# Designing a helical minibinder against glycerol-3-phosphate dehydrogenase

A protein surface that mixes oily and charged side chains poses two problems at once: a binder must cover the nonpolar groups snugly, yet leave each charge with either water or a partner. The largely helical site considered here, on glycerol-3-phosphate dehydrogenase [NAD(P)+] from Bacteroidota, is such a surface.

Target sequence: MGMEYSSVMKNIYSIAAGICHGLKYGDNFQSVLISNAIQETNRFCNATNPLHRDINESAYLGDLLVTAYSKFSRNRLFGTMIGKGYSVKTAQIEMEMIAEGYYATKCIHEINEKFKVDMPIVNAVYEILYNRASPILKIRELTEKLK

Starting minibinder, 72 residues: SREMAKDALTDLVMEIMLTAGEYPNHKLGQYVMKRSQRILLNISKFSEKELEKLFAEMMKLFKAFLEDVKNQ

Folding the sequences together gives this model.
Amino acid sequence: MGMEYSSVMKNIYSIAAGICHGLKYGDNFQSVLISNAIQETNRFCNATNPLHRDINESAYLGDLLVTAYSKFSRNRLFGTMIGKGYSVKTAQIEMEMIAEGYYATKCIHEINEKFKVDMPIVNAVYEILYNRASPILKIRELTEKLK
Amino acid sequence: SREMAKDALTDLVMEIMLTAGEYPNHKLGQYVMKRSQRILLNISKFSEKELEKLFAEMMKLFKAFLEDVKNQ
């Protein structure tokens, strides 16, 4: 139920973790961030498709697991560069690729215009990546919202 | 290097937590979640060798968790 969205959203939360790491947020906040990301994912998946569609996948074989892990690492590296002060464009040039979480952030944000689910982490990442919001200020605001 | 091992384990346990959070009532999922949370909270305290050992252990547990979910 909502498996496709939850997989896409991991890419966004990888970027968020990276941004916080680049800004030097410590291990306690990283744990709070991921705990809240789980809650956001569940809220979004419940609101968008509570009664429908599991994805029947033969995923998570050894090779598939390594592939998913590699995507997480690239997204977190991208976020770390943003948190260290790279612009989006400069980070993408330096990595010689576009992290999947960059596209996922816009996609999920646009879908949520209809559903209006409370997703403070996704919103913060969107503002940083697409509206040139300050990572320092947005993450500070986020620390005040997360439980 | 120690920093590379720390980053690798951090990436892995964060993905485990996000995935296990989709299956809150799954017993092995609960175990890997708790284990991952404790690792993340203490990530700065581990030596490079401990980080590498934990990475191998958690990769095995994650695979077992995913296989168990698939078979249910």

All structures and shifts in binding described here are computed, not measured. Each design is made from the best one so far, called the template, and its changes are discarded unless it becomes the new template.

## M17I

Met17, in the binder's first helix, rests against target Ile34. The predicted outcome of M17I is a large loss of binding. The model cannot place this binder reliably, so its new contacts are unknown. Isoleucine branches close to the backbone and may fit poorly where flexible methionine can adapt.

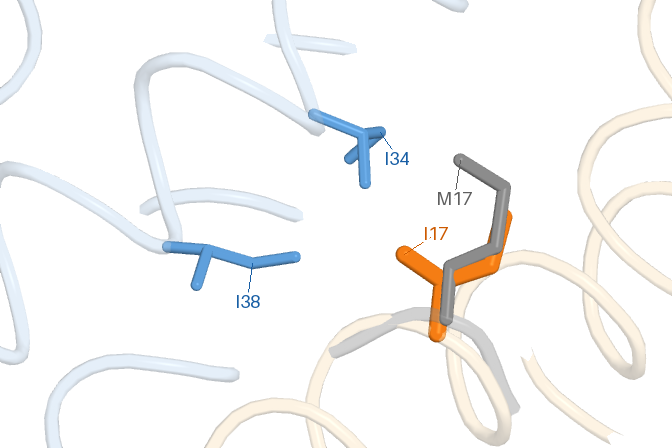
M17I, with the old side chain in gray, the new one in orange, and target Ile34 and Ile38 in blue. These views use one predicted model apiece and draw its polar contacts as dashes; only those that persist from model to model count as bonds in the text.

## A8L

Binder Ala8, also in helix 1, makes a backbone hydrogen bond to target Tyr69. A8L is flagged as probably looser than the template in the prediction. Leu8 keeps the bond and adds packing against the tyrosine, while binder Glu15 gains a salt bridge to target Lys10 and binder Lys70 loses its hydrogen bond to the backbone of target Ser58. These contacts do not clearly explain the loss.

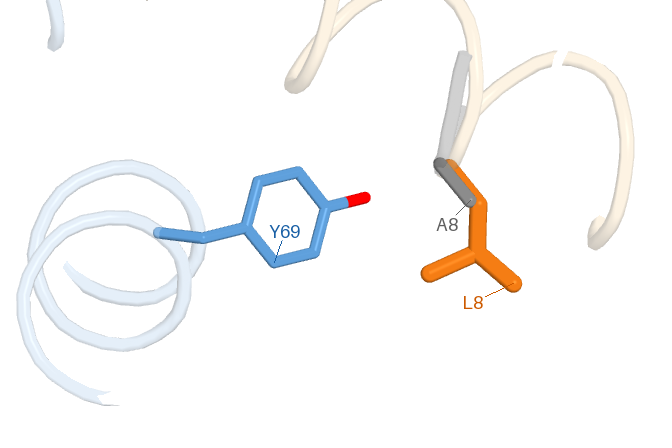
A8L beside target Tyr69.

## M17W

Tryptophan replaces binder Met17, the neighbor of target Ile34. In this model, M17W appears to leave the binder far worse at binding the target. No dependable bound structure emerges, perhaps because the rigid indole needs more room than the position offers.

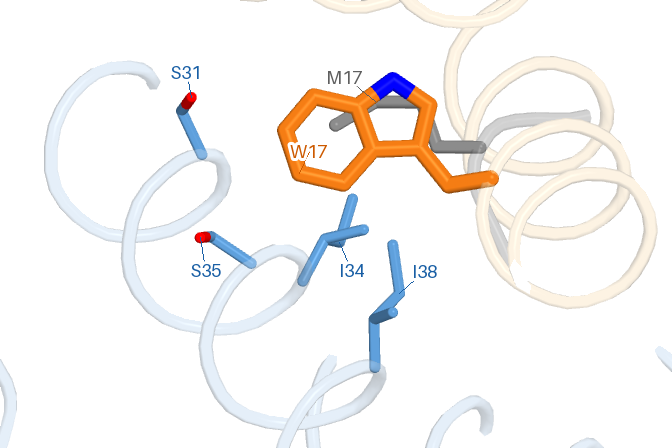
M17W with target Ser31, Ile34, Ser35 and Ile38.

## L41Q and L66Q

Binder Leu41, in helix 2, lies against target Asn28 and Ser31, while binder Leu66, in helix 3, only grazes target Leu65. Next to the template, the variant with glutamine at both positions is predicted to bind far worse. Its placement is uncertain. Polar amides may disturb packing at the interface or within the binder, but neither change can be blamed individually.

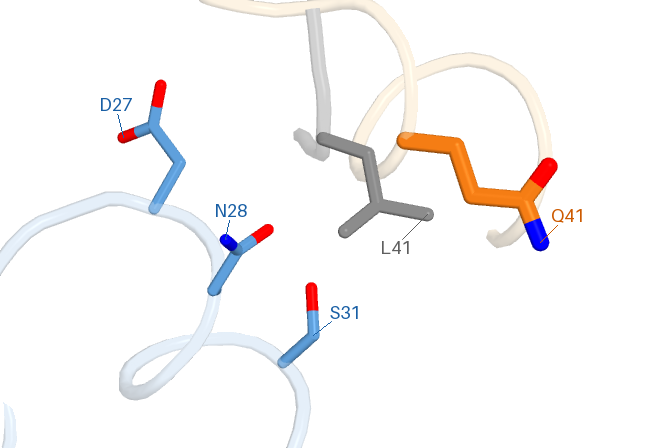
L41Q with target Asp27, Asn28 and Ser31.

## L12H and L18W

In the binder's first helix, Leu12 touches target Tyr69, and Leu18 nestles among target Lys10, Tyr13, Ile34 and Phe72. The variant with L12H and L18W is expected to bind much less strongly. The model settles on no clear arrangement. Tryptophan could crowd its neighbors, histidine could be too polar, or both.

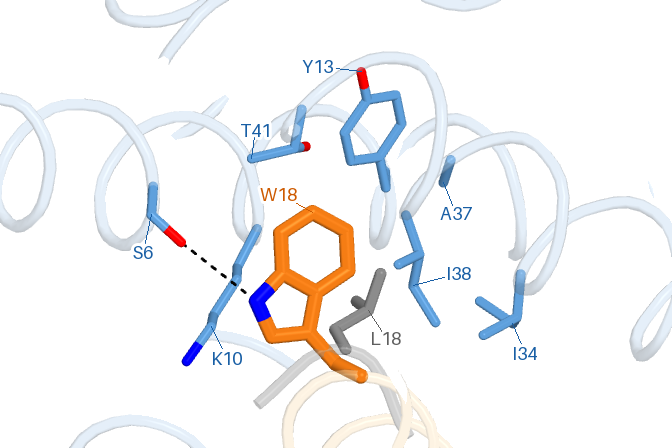
L18W amid target residues including Lys10, Tyr13, Ile34 and Ala37.

## M14F

Binder Met14 reaches from helix 1 to target Ala17, Gln30, Ile34 and Phe72. With M14F, the modelled complex seems far more loosely bound. There is no trustworthy structure to inspect, but a flat ring plausibly cannot follow a space that methionine fills by bending.

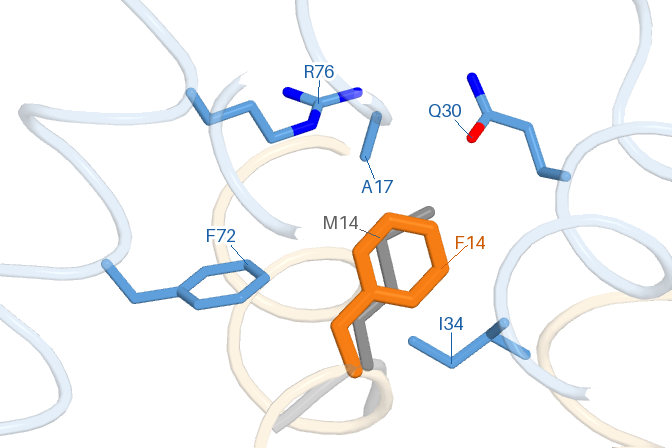
M14F with target Ala17, Gln30, Ile34, Phe72 and Arg76.

## E67K

This change reverses the charge of binder Glu67, a helix 3 residue without a lasting target contact. The predicted outcome of E67K is essentially unchanged binding. Lys67 also stays clear of the target, which probably explains the tolerance. The bond from binder Lys70 to target Ser58 disappears, suggesting that it matters little.

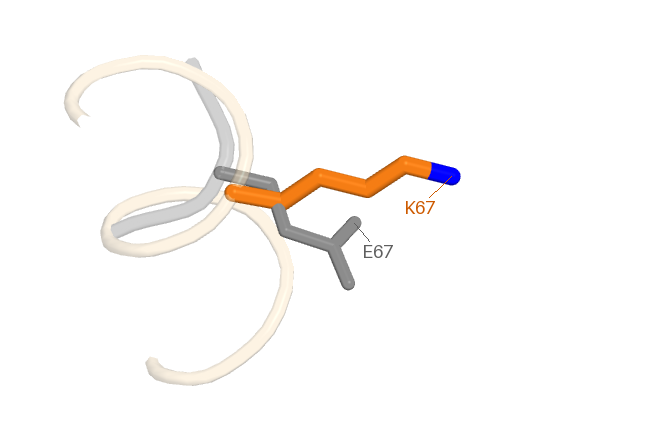
E67K, with no target residue near enough to be drawn.

## A8M and L18F

Binder Ala8 bonds through its backbone to target Tyr69, and binder Leu18 sits among target Lys10, Tyr13, Ile34 and Phe72. The model flags A8M with L18F as probably much looser than the template. It finds no convincing way to seat the binder. Both side chains grow, and this design alone cannot separate their effects.

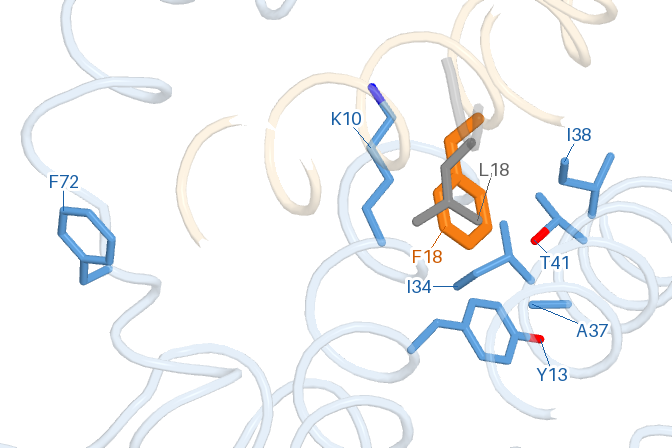
L18F in the paired design, with target residues including Tyr13, Ile34 and Phe72.

## L18F

Here phenylalanine replaces binder Leu18 in the same cluster, with binder Ala8 left intact. In this model, L18F alone appears to make the binder far worse at binding. Phe18 still meets target Lys10 and Tyr13, but trades target Ile34 and Phe72 for Ala37 and Ile38. Binder Met14 and Leu40 both lose touch with target Gln30.

The ring seems to unsettle the surrounding fit, despite new polar contacts elsewhere. It could account for the preceding result without any contribution from A8M.

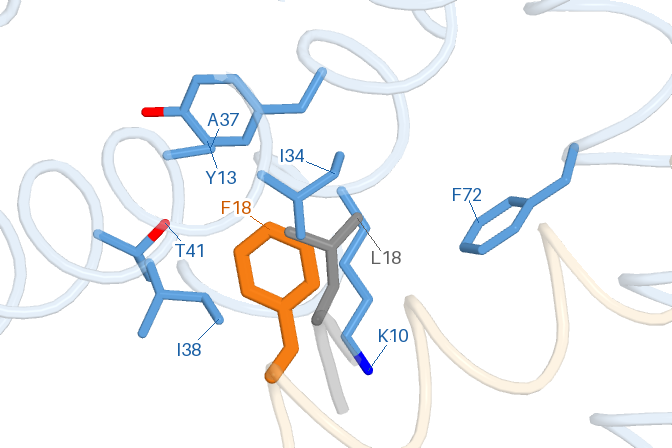
L18F alone, with target residues including Ile34, Ala37, Ile38 and Phe72.

## M14I and L18M

Binder Met14 and Leu18 lie one helical turn apart, and their contacts overlap at target Ile34 and Phe72. Next to the template, the variant with M14I and L18M is computed to bind far worse. Ile14 retains only target Ile34, while Met18 touches target Lys10, Tyr13, Ala37 and Ile38. Neither reaches target Phe72, and binder Leu12 parts from target Tyr69. Both replacements are nonpolar, so shape is the likely difficulty, though the share of each is unknown.

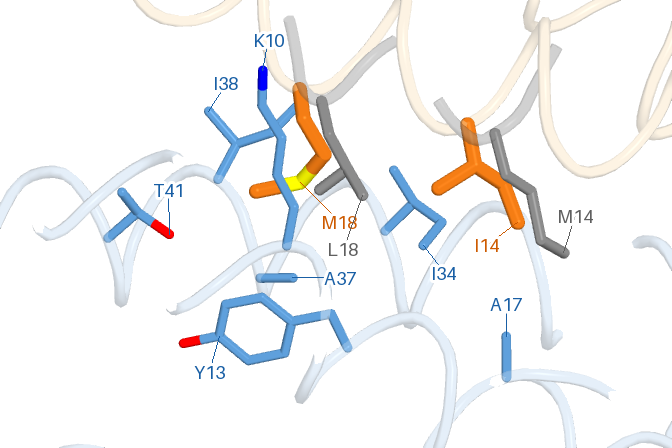
M14I and L18M with target residues including Tyr13, Ala17, Ile34 and Ile38.

## S36A and I43V

In the binder's second helix, Ser36 has no persistent target contact and Ile43 just brushes target Asp27. The variant with S36A and I43V is predicted to bind more strongly, and it becomes the template. Binder Val43 and Ser44 both gain backbone hydrogen bonds to target Asp27, while binder Leu40 and Lys70 release target Gln30 and Ser58, respectively.

The smaller valine may let the backbone approach the aspartate, and alanine may steady the helix. Because the changes arrive together, neither can take sole credit.

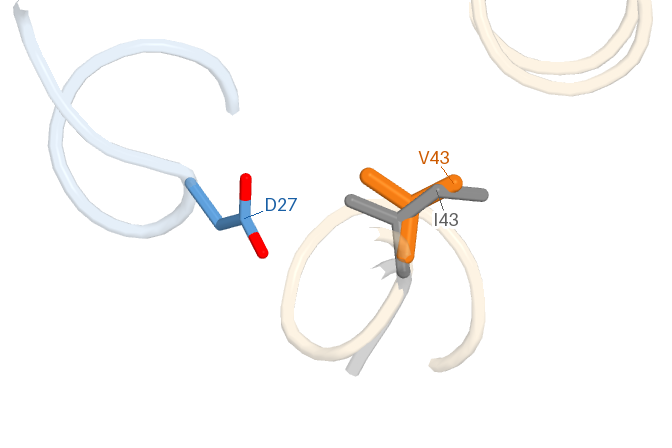
I43V beside target Asp27.

## L40F and S44D

In the new template, binder Leu40 leans on target Ser31 and binder Ser44 hydrogen-bonds to target Asp27. With L40F and S44D, the predicted complex seems much more loosely bound. Phe40 spreads across target Asp27, Gln30 and Ser31, but Asp44 gives up the serine's bonds and sets a negative charge beside target Asp27. Binder Met33 also leaves target Ile38. Repulsion is a likely cause, although the larger ring may contribute.

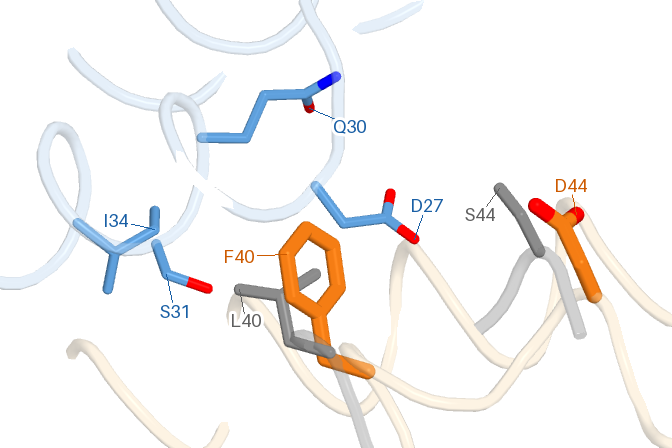
L40F and S44D with target Asp27, Gln30, Ser31 and Ile34.

## E22T

Binder Glu22, in helix 1, forms a salt bridge with target Lys10 and a hydrogen bond with target Ser6, but also lies near the negative target Glu4. The computed outcome of E22T is about the same engagement of the target, so the template stands. Thr22 merely skims target Ser6, Thr41 and Asn42. Lost attraction and relieved repulsion may roughly cancel.

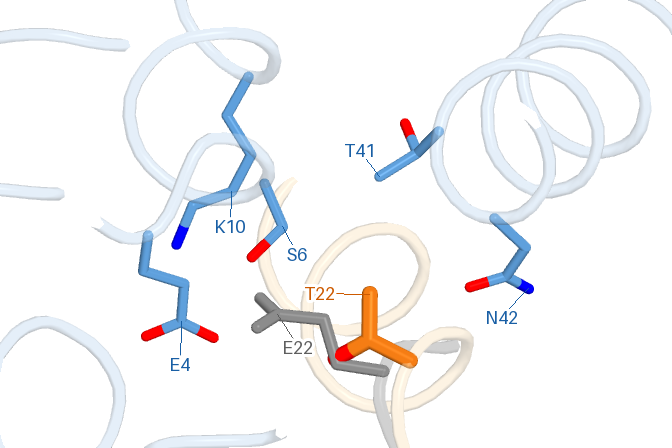
E22T with target Glu4, Ser6, Lys10, Thr41 and Asn42.

## E15L

In the template, binder Glu15 extends from helix 1 to form a salt bridge with target Lys10. The model flags E15L as probably far tighter, and this design becomes the template, retaining S36A and I43V. Leu15 lies against the rings of target Tyr69 and Phe72. The salt bridge is gone, as is a hydrogen bond from binder Thr19 to target Lys10.

Water competes for exposed charges, so surface salt bridges often contribute little. Covering two aromatic rings with a nonpolar side chain is probably worth more here.

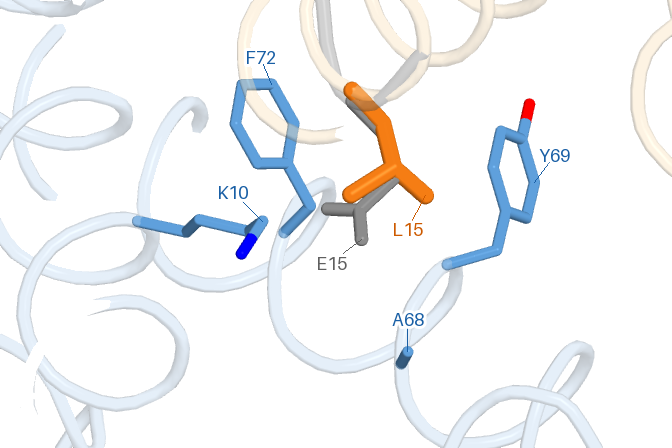
E15L with target Lys10, Ala68, Tyr69 and Phe72.

## T19M and G21I

Two helix 1 residues make only glancing contacts: binder Thr19 with target Lys10, and binder Gly21 with target Ile38 and Asn42. Next to the template, the variant with T19M and G21I is predicted to bind far worse. Met19 now presses on target Lys10 and Ile21 on target Ile38 and Thr41, while binder Leu18 loses its contact with target Ala37. Added bulk may shift the helix, but the contacts, mostly gains, do not explain so large a loss.

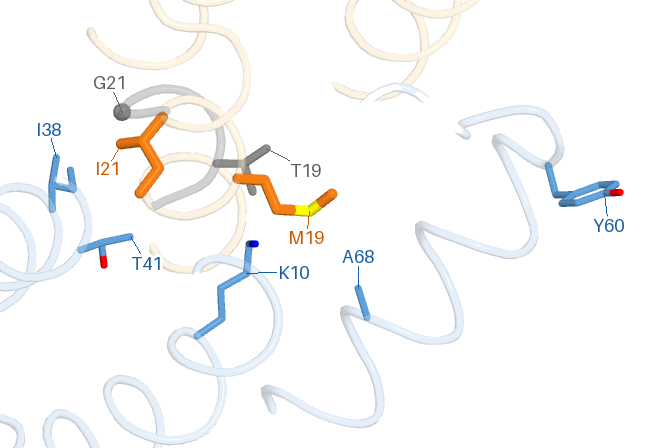
T19M and G21I with target Lys10, Ile38, Thr41, Tyr60 and Ala68.

## M17A

Binder Met17, still resting on target Ile34, is shortened to alanine. With M17A, the modelled complex seems about as tightly bound, and the template is unchanged. The alanine scarcely reaches target Ile34 and Ile38, while binder Leu40 picks up contact with target Ile34. Together with M17I and M17W, this suggests that avoiding an awkward shape matters more here than filling space.

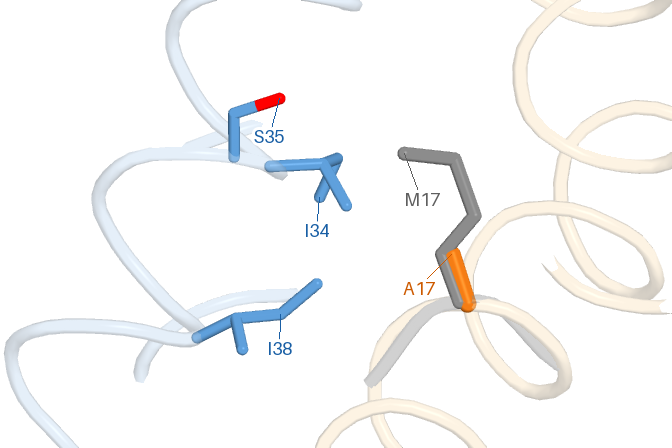
M17A with target Ile34, Ser35 and Ile38.

## What the target asks of a binder

The best design combines E15L, S36A and I43V. It is predicted to bind far better than the starting design, and its interface is modelled with confidence.

Final sequence: SREMAKDALTDLVMLIMLTAGEYPNHKLGQYVMKRAQRILLNVSKFSEKELEKLFAEMMKLFKAFLEDVKNQ

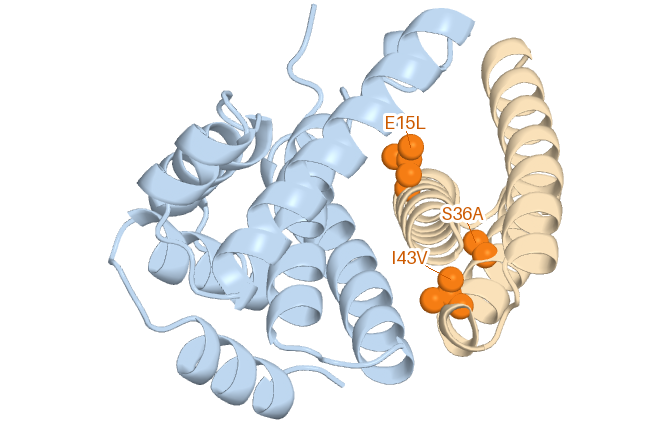
The final complex, with the target in pale blue, the binder in pale orange and the changed side chains as orange spheres.

The predictions favor an interface centered on binder helix 1, with flexible methionine at 14 and leucines at 15 and 18 together covering target Ile34, Tyr69 and Phe72. Leucine at 15 is the clearest single gain. Binder Asp7 and Asp11 pair with target Arg76, and helix 3 covers target Leu65, although no design tests these contacts in isolation. On binder helix 2, the model favors Ala36 and Val43 as a pair, with neutral Ser44 hydrogen-bonding to target Asp27.

Binder positions 22 and 67 tolerate the changes tried, and position 17 accepts methionine or alanine. The predictions disfavor aromatic rings at 14 or 18, isoleucine or tryptophan at 17, and leucine at 8. Paired changes warn, less decisively, against an acid at 44, added bulk at 19 and 21, and glutamines at 41 and 66. Across this site, well-fitted nonpolar side chains fare better in the model than ones that simply touch more of the target.